Side-chain swaps in a minibinder against a Bacteroidales sigma-70 factor

The target was a DNA-directed RNA polymerase sigma-70 factor from Bacteroidales.

Target sequence: MKKFNDRLLLELLKKDDEKAFSLLFESYYVPLCRYARLILKSEQPAEEVVMNVFIHIWENRTRIGIKSSLCAYLFRSVRNRCINYLRDNGPSVYLSDVMVELCCEENRDMEVEELNHFIEEAILSLPDKCRDVFLKSRNEEMSNREIAEQLNISVKTVEAQITKALKAIRSYITDKMVLLCMFF

Starting binder: SKTREFFSSLLDLINKFFDMAENGDIDPEEIEEIAEDFIEASSAQFGINPDPIKKLVRILIRLIFLQ

Backbone model:
């Protein structure tokens, strides 16, 4: 499901591989539509913009020179087309107001859900022992001494595991937030 | 854009909270003050409804700080 083997997908697309195109579409269609809907606040224009990006990729598949990640290219392409759509369908002053409404209404609930998703992914990526200690601390609200007693390890070991977990979670979340800043 | 500036401000808050946690600066009053300042600034500067921002900040505080 993730953006895996971007180079392989692009190489297969250049060889007219329809299965590679279908995989690209299945992997990115829903996230791209969600992103476009945040900008356009309308489902039909959002789907149209995203479909046009995929059509463009297929038609130009032999000429596409993607120097950055495929994910970044796709989200940037959708964003640019969304901005053009808003410019063509309204005064430029409304573009600023649309972005403010995007921040002020239901879209911020979607951003909270995205952050929760990143947090869950970060926790799942922790080594098993590290994750166990962290979840006992945060979900079961156990003190470091209680965790140490239950797992038959020292309190210093519990502290080290929590510090390790927080550092890993920080790296994961900040990397994802940087990507979000690039796309908006 | 204002959306990009908001996410940049949010990233700054996340880093500030993690820095505090790493340094052992877990004073609840200071954490709450920083949180309230962020919520007020975001609402005023970006025209953003504070309710979802409050929810997001509470999630960060629970994750980062042992409360």
């Amino acid at each position: 499901m993730k953006k895996f083997n971007d180079r392989l997908l692009l190489e297969l697309l250049k060889k007219d591989d329809e299965k590679a195109f279908s995989l690209l579409f299945e992997s990115y269609y829903v996230p791209l539509c969600r992103y476009a809907r945040l900008i356009l606040k309308s489902e039909q224009p959002a789907e149209e913009v995203v479909m046009n990006v995929f059509i463009h990729i297929w038609e130009n598949r032999t000429r596409i020179g993607i120097k950055s990640s495929l994910c970044a290219y796709l989200f940037r392409s959708v964003r640019n087309r969304c901005i053009n759509y808003l410019r063509d369908n309204g005064p430029s002053v409304y573009l600023s107001d649309v972005m403010v409404e995007l921040c002020c209404e239901e879209n911020r609930d979607m951003e909270v859900e995205e952050l929760n998703h990143f947090i869950e992914e970060a926790i799942l990526s922790l080594p098993d022992k590290c994750r166990d200690v962290f979840l006992k601390s945060r979900n079961e609200e156990m003190s470091n001494r209680e965790i140490a007693e239950q797992l038959n390890i020292s309190v210093k070991t519990v502290e080290a595991q929590i510090t390790k977990a927080l550092k890993a979670i920080r790296s994961y979340i900040t990397d994802k937030m940087v990507l979000l800043c690039m796309f908006f | 854009s204002k959306t990009r500036e908001f996410f940049s401000s949010l990233l700054d808050l996340i880093n500030k909270f993690f820095d505090m946690a790493e340094n052992g600066d877990i004073d609840p009053e200071e954490i709450e003050e920083i949180a309230e300042d962020f919520i007020e600034a975001s609402s005023a500067q970006f025209g953003i409804n504070p309710d979802p921002i409050k929810k997001l900040v509470r999630i960060l505080i629970r994750l980062i700080f042992l409360q």

All structures and binding effects described here were predicted by computation, not measured.

With I59M and I64V, both in helix 3, the binder was predicted to rank alongside the starting design, our first reference. M59 settled against the target's N116 and I119, which the isoleucine had only grazed, while V64 lost a backbone hydrogen bond to the target's R138. The pose shifted as well. Gain and loss may have cancelled, and neither swap was kept.

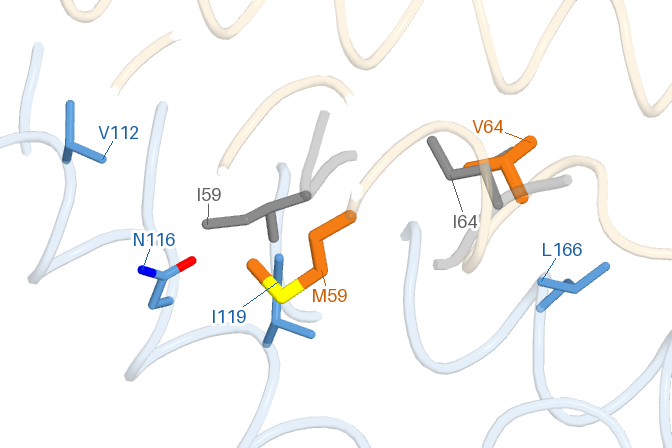
I59M and I64V near target V112, N116, I119 and L166, with old side chains gray, new ones orange and target residues blue. These views use one predicted model apiece and draw its polar contacts as dashes; the discussion ignores those that don't recur across predictions.

The next round, I59H alone, brought no change in predicted binding. The histidine lay against the target's I119, and elsewhere the binder's F6 and F46 picked up contacts with the target's R108, F6 also reaching V112. These additions did not move the ranking, so the reference stood.

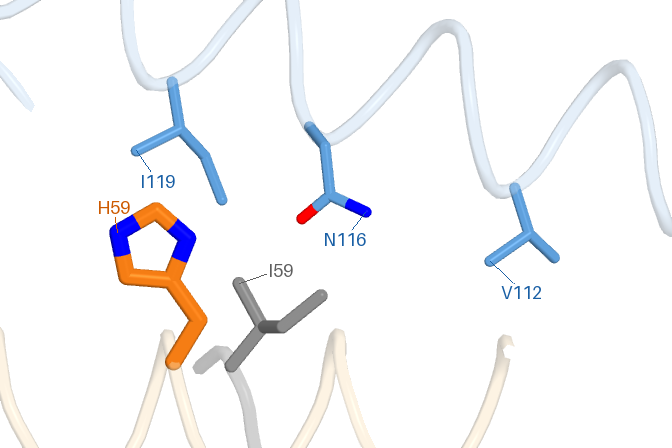
I59H with target V112, N116 and I119.

When I59H was paired with L63V, the modelled complex formed more readily. H59 now hydrogen-bonded to the target's N116 as well as touching I119. L63 had rested on the target's I119 and F134; the shorter valine met I119 and I169 and kept the backbone hydrogen bond to R138. The binder's L56 also reached the target's N116. Since I59H alone had been neutral, the gain apparently needed the valine, perhaps because it let helix 3 sit where the histidine could bond. This pair became the reference.

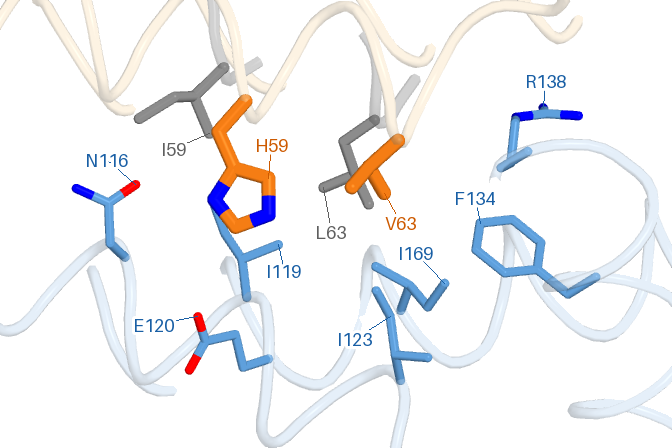
L63V and I59H with target N116, I119, E120, I123, F134, R138 and I169.

Following L66F, in the C-terminal tail, the binder was expected to bind as strongly as before. The leucine had leaned on the target's R138, whereas the ring lay over S137 and E141, with a backbone hydrogen bond to R138. So polar a patch probably offered little reward for a larger hydrophobe, and L66 stayed.

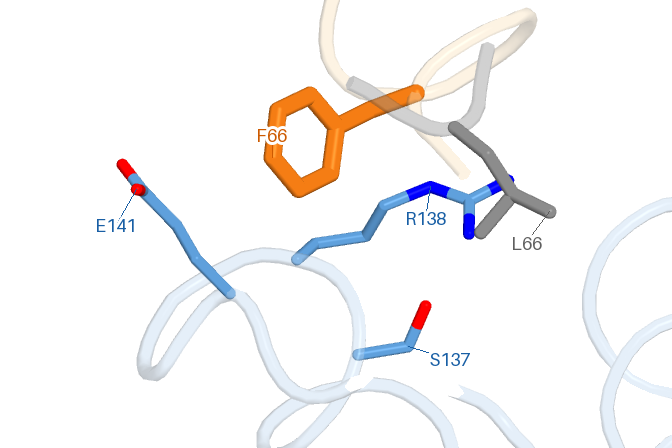
L66F with target S137, R138 and E141.

Together, I14L, R62T and F65H appeared to impair predicted binding severely. In helix 1, L14 met the target's I173 just as the isoleucine had, but nearby L11 lost the target's M177. Position 62 made only glancing contact before and after. H65 touched the target's R138 without the backbone hydrogen bond that F65 had made. Either loss could have mattered, and the swaps were discarded without being separated.

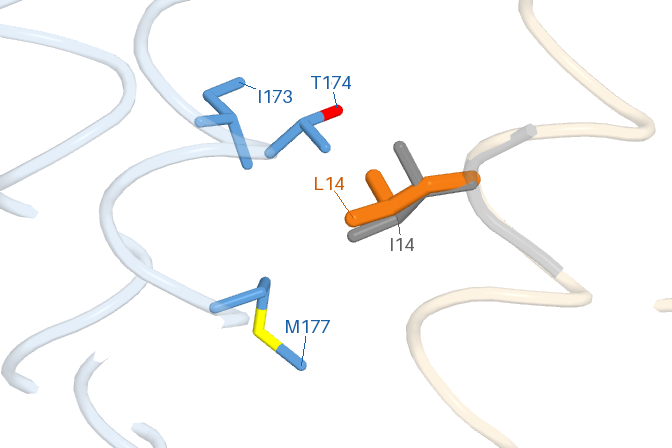
I14L with target I173, T174 and M177.

The binder with I53R and L60N was expected to bind far less avidly than the reference. No reliable pose emerged, so there were no new contacts to read. I53 had only brushed the target's V112, but L60 had sat on I119. Putting a charge and an amide at these hydrophobic positions may have disrupted the interface or helix 3's packing within the binder. Both were dropped.

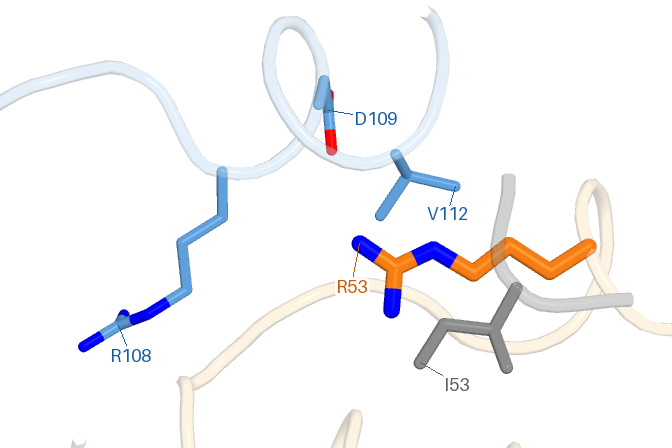
I53R, laid onto the earlier design's pose, with target R108, D109 and V112.

With I48W, in the loop before helix 3, the predicted ranking stayed level. Tryptophan leaned on the target's R108 as isoleucine had, while the binder's L10 lost touch with the target's L115. An indole can stack on arginine, but the extra bulk brought no evident benefit, and I48 remained.

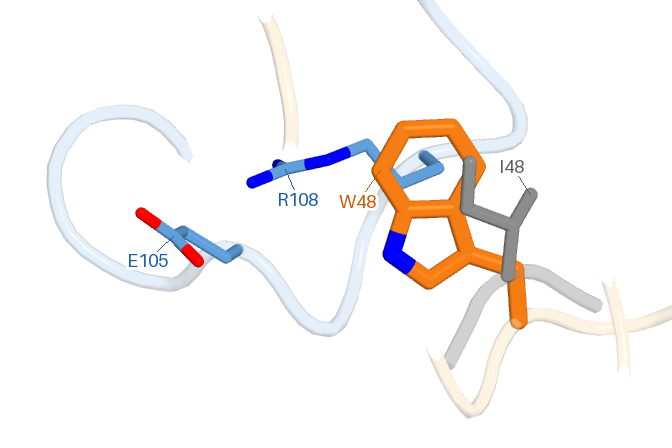
I48W with target E105 and R108.

The charge reversal E22K, in helix 1, registered no change in predicted binding. It removed a salt bridge to the target's R170, and the lysine found no lasting partner. Elsewhere the binder's P52 gained the target's E113 and its L10 lost L115. The bridge seemed dispensable, possibly because the binder's N15 and D19 could also engage R170. The reference was unchanged.

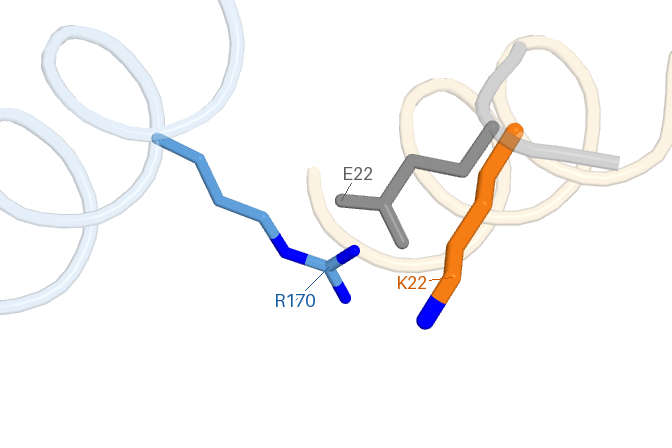
E22K with target R170.

Upon T3M, at the start of helix 1, the complex was predicted to form more readily. Threonine had reached only the target's F184; methionine extended to R108 and E111 too, presumably lying along the nonpolar stems of those charged side chains. The binder's I48, N49 and P52 gained contacts with the target's V112, D109 and E113, respectively, although L10 lost L115 and L56 lost V112. This single swap earned the credit and entered the reference.

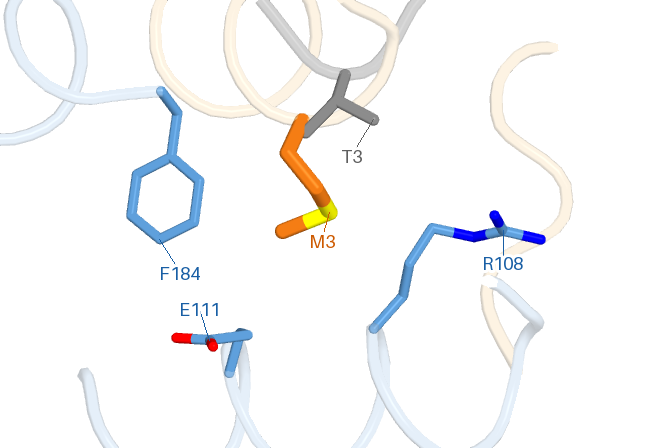
T3M with target R108, E111 and F184.

Following L60Q, modelled binding was far weaker, and the binder could not be placed with confidence. The leucine had covered the target's I119, and an amide there would probably be shielded from water without a good hydrogen-bonding partner. This echoed the round containing L60N, but here one polar swap was enough. L60 was retained.

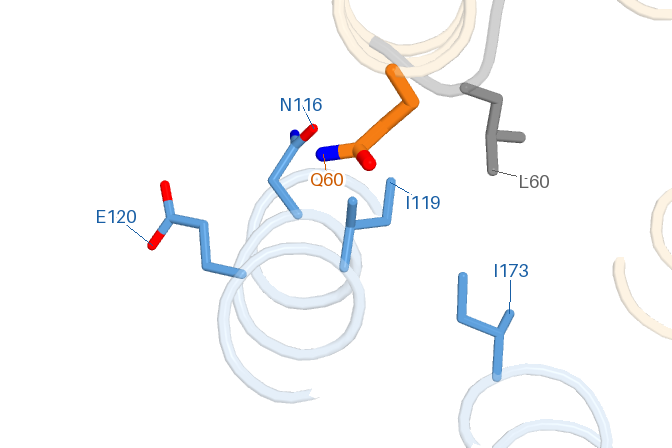
L60Q, laid onto the earlier design's pose, with target N116, I119, E120 and I173.

The combination of M3E, F7L and I53Y appeared to damage predicted binding badly. E3 formed a salt bridge with the target's R108 but gave up E111, and Y53 settled on V112. F7 had nestled among the target's L115, M177, L180 and F184, whereas leucine reached only C181 and F184. Along helix 1, F6 lost the target's V112, F18 lost L166, and I14 traded I173 for M177. I suspect this loosened hydrophobic face outweighed the new bridge, though no single swap could be blamed. None was kept.

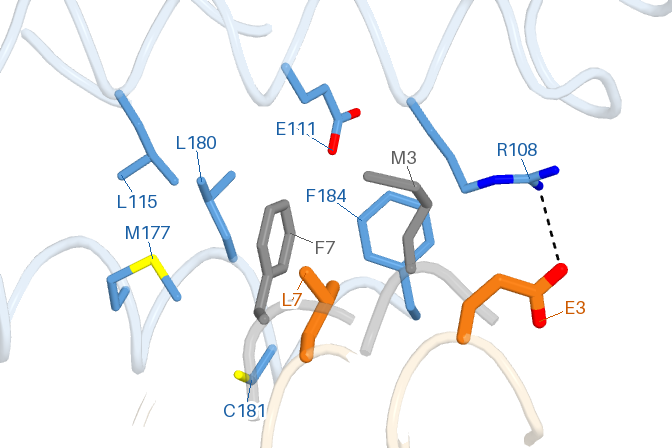
F7L and M3E with target R108, E111, L115, M177, L180, C181 and F184.

The binder with S1L, G47Q and L66E was expected to bind as avidly as the reference. L1 rested on the target's F184 where serine had hydrogen-bonded to its backbone, Q47 gained a backbone hydrogen bond to R108, and E66 merely skimmed R138 and its neighbours. These exchanges, all outside the binder's helices, left the reference in place.

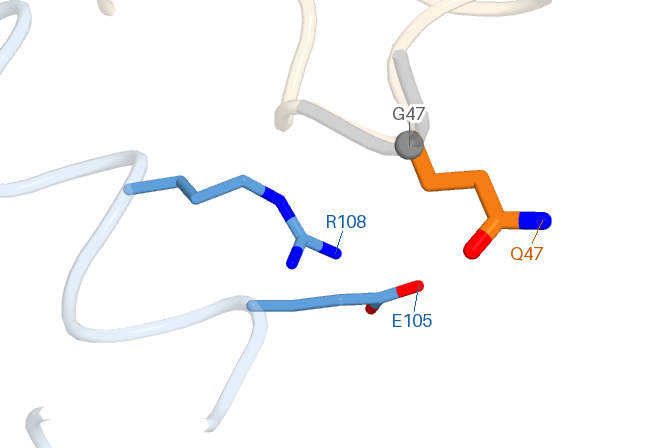
G47Q with target E105 and R108.

With F6L and D19E, the binder fell far below the reference in the predicted ranking. Leucine scarcely reached the target's V112, which the ring had covered, and the longer glutamate failed to keep aspartate's salt bridge to R170. The binder's I48 and N49 also let go of the target's V112 and D109. Both swaps were conservative on paper, yet each cost a contact, suggesting that shape and reach mattered. They were rejected together.

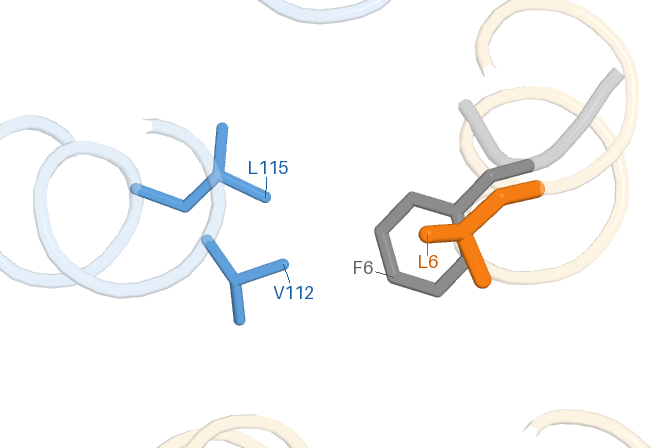
F6L with target V112 and L115.

L10I, in helix 1, was a large predicted step backward and gave no dependable pose. L10 had lain against the target's M177. Isoleucine is just as hydrophobic, but it branches closer to the backbone and is less comfortable in a helix, so it may have spoiled a tight fit. The leucine stayed.

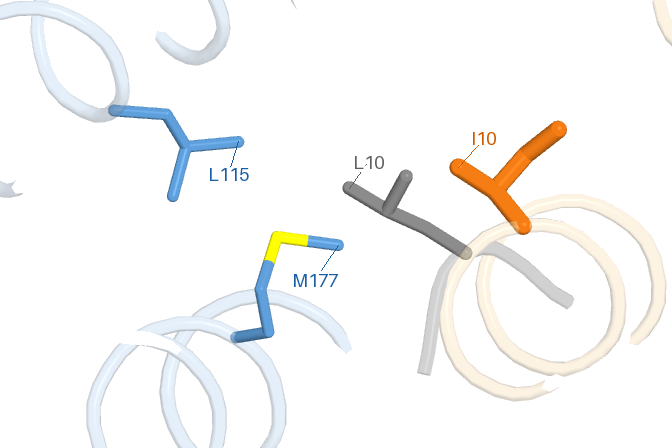
L10I with target L115 and M177.

Upon E22Q, the modelled complex formed as readily as before. The neutral amide made only faint contact with the target's R170 in place of the salt bridge. As with E22K, losing that bridge seemed to cost little, and the reference kept its glutamate.

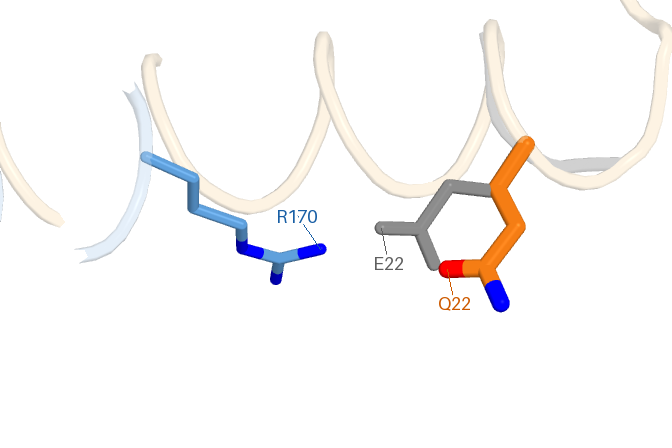
E22Q with target R170.

Following F7S, N49R and K55N, predicted binding was weaker. Serine hardly touched the target's M177, L180 and F184, where the ring had been seated. R49 added a salt bridge to the target's D109, and position 55 remained marginal. Losing the ring was the likeliest cause. The drop was smaller than in the round containing F7L, perhaps because the new bridge compensated, but the set was still discarded.

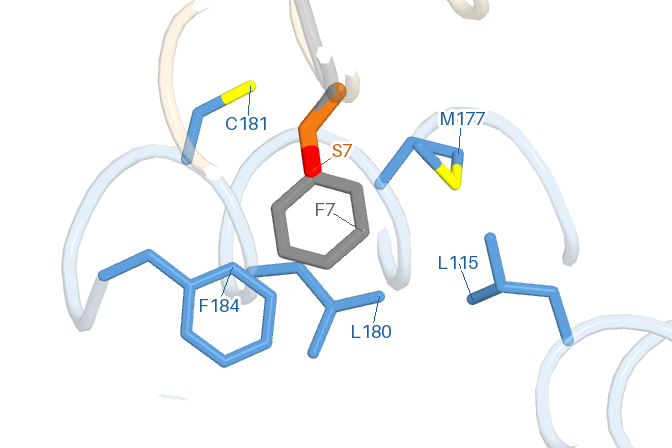
F7S with target L115, M177, L180, C181 and F184.

Taken together, F7L, I64R and L66I appeared to weaken predicted binding sharply, leaving no trustworthy pose. F7 had occupied its hydrophobic site, while I64 and L66 had both contacted the target's R138. Removing the ring again was one plausible cause, and bringing another positive charge near R138 was another. The reference stood.

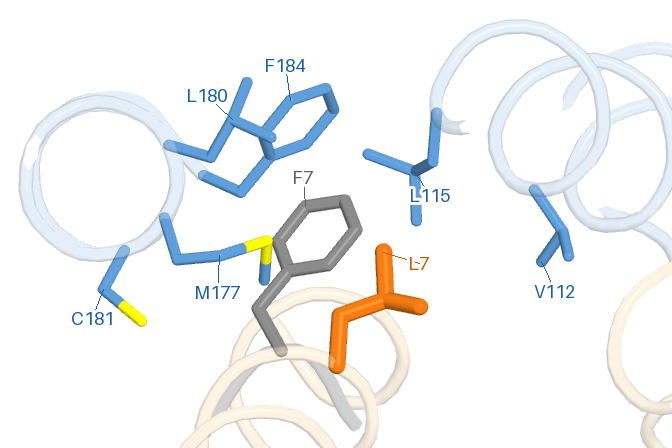
F7L, laid onto the earlier design's pose, with target V112, L115, M177, L180, C181 and F184.

The binder with S8M, K54R and L66P was expected to bind more avidly than the reference. M8 packed against the target's C181, which serine had only grazed, extending helix 1's hydrophobic face. Position 54 had no stable target contact as either residue. P66 drew back from the target's R138, while the binder's Q67 gained E141. The methionine offered the simplest explanation, but a reshaped tail could also have contributed. All three were carried forward.

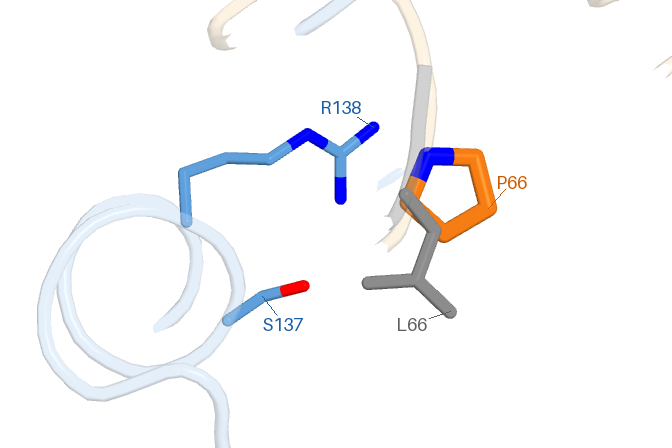
L66P with target S137 and R138.

That design, carrying T3M, S8M, K54R, I59H, L63V and L66P, was the best overall. It was predicted to bind far better than the start, with a confidently modelled interface.

Final binder: SKMREFFMSLLDLINKFFDMAENGDIDPEEIEEIAEDFIEASSAQFGINPDPIRKLVRHLIRVIFPQ

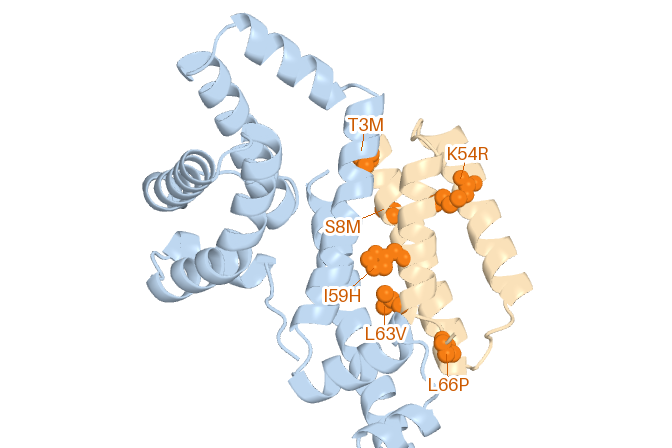
The whole final complex, with the target pale blue, the binder pale orange and side chains that differ from the start as orange spheres.

Overall, the predictions favored a well-fitted hydrophobic face on the binder's helices 1 and 3. The clearest requirements were leucine at 10, against the target's M177, and leucine at 60, against I119; even isoleucine at the former or glutamine at the latter was very costly. They also favored phenylalanine at 7, among the target's L115, M177, L180 and F184, although it was only ever replaced alongside other swaps. Methionine helped at 3, reaching the target's R108 and E111, and possibly at 8, against C181. On helix 3, the preferred pairing was a histidine at 59 that could hydrogen-bond to the target's N116 and a compact valine at 63 against I169.

On less direct evidence, the predictions favored keeping the binder's F6 on the target's V112, I14 on I173, D19 paired with R170, and the backbone at 63 to 65 bonded to R138. Positions 22, 48 and 66 were more forgiving. The changes to avoid were those that shrank, rebranched or added polarity to the central hydrophobic side chains, and new salt bridges at the rim did not make up for them.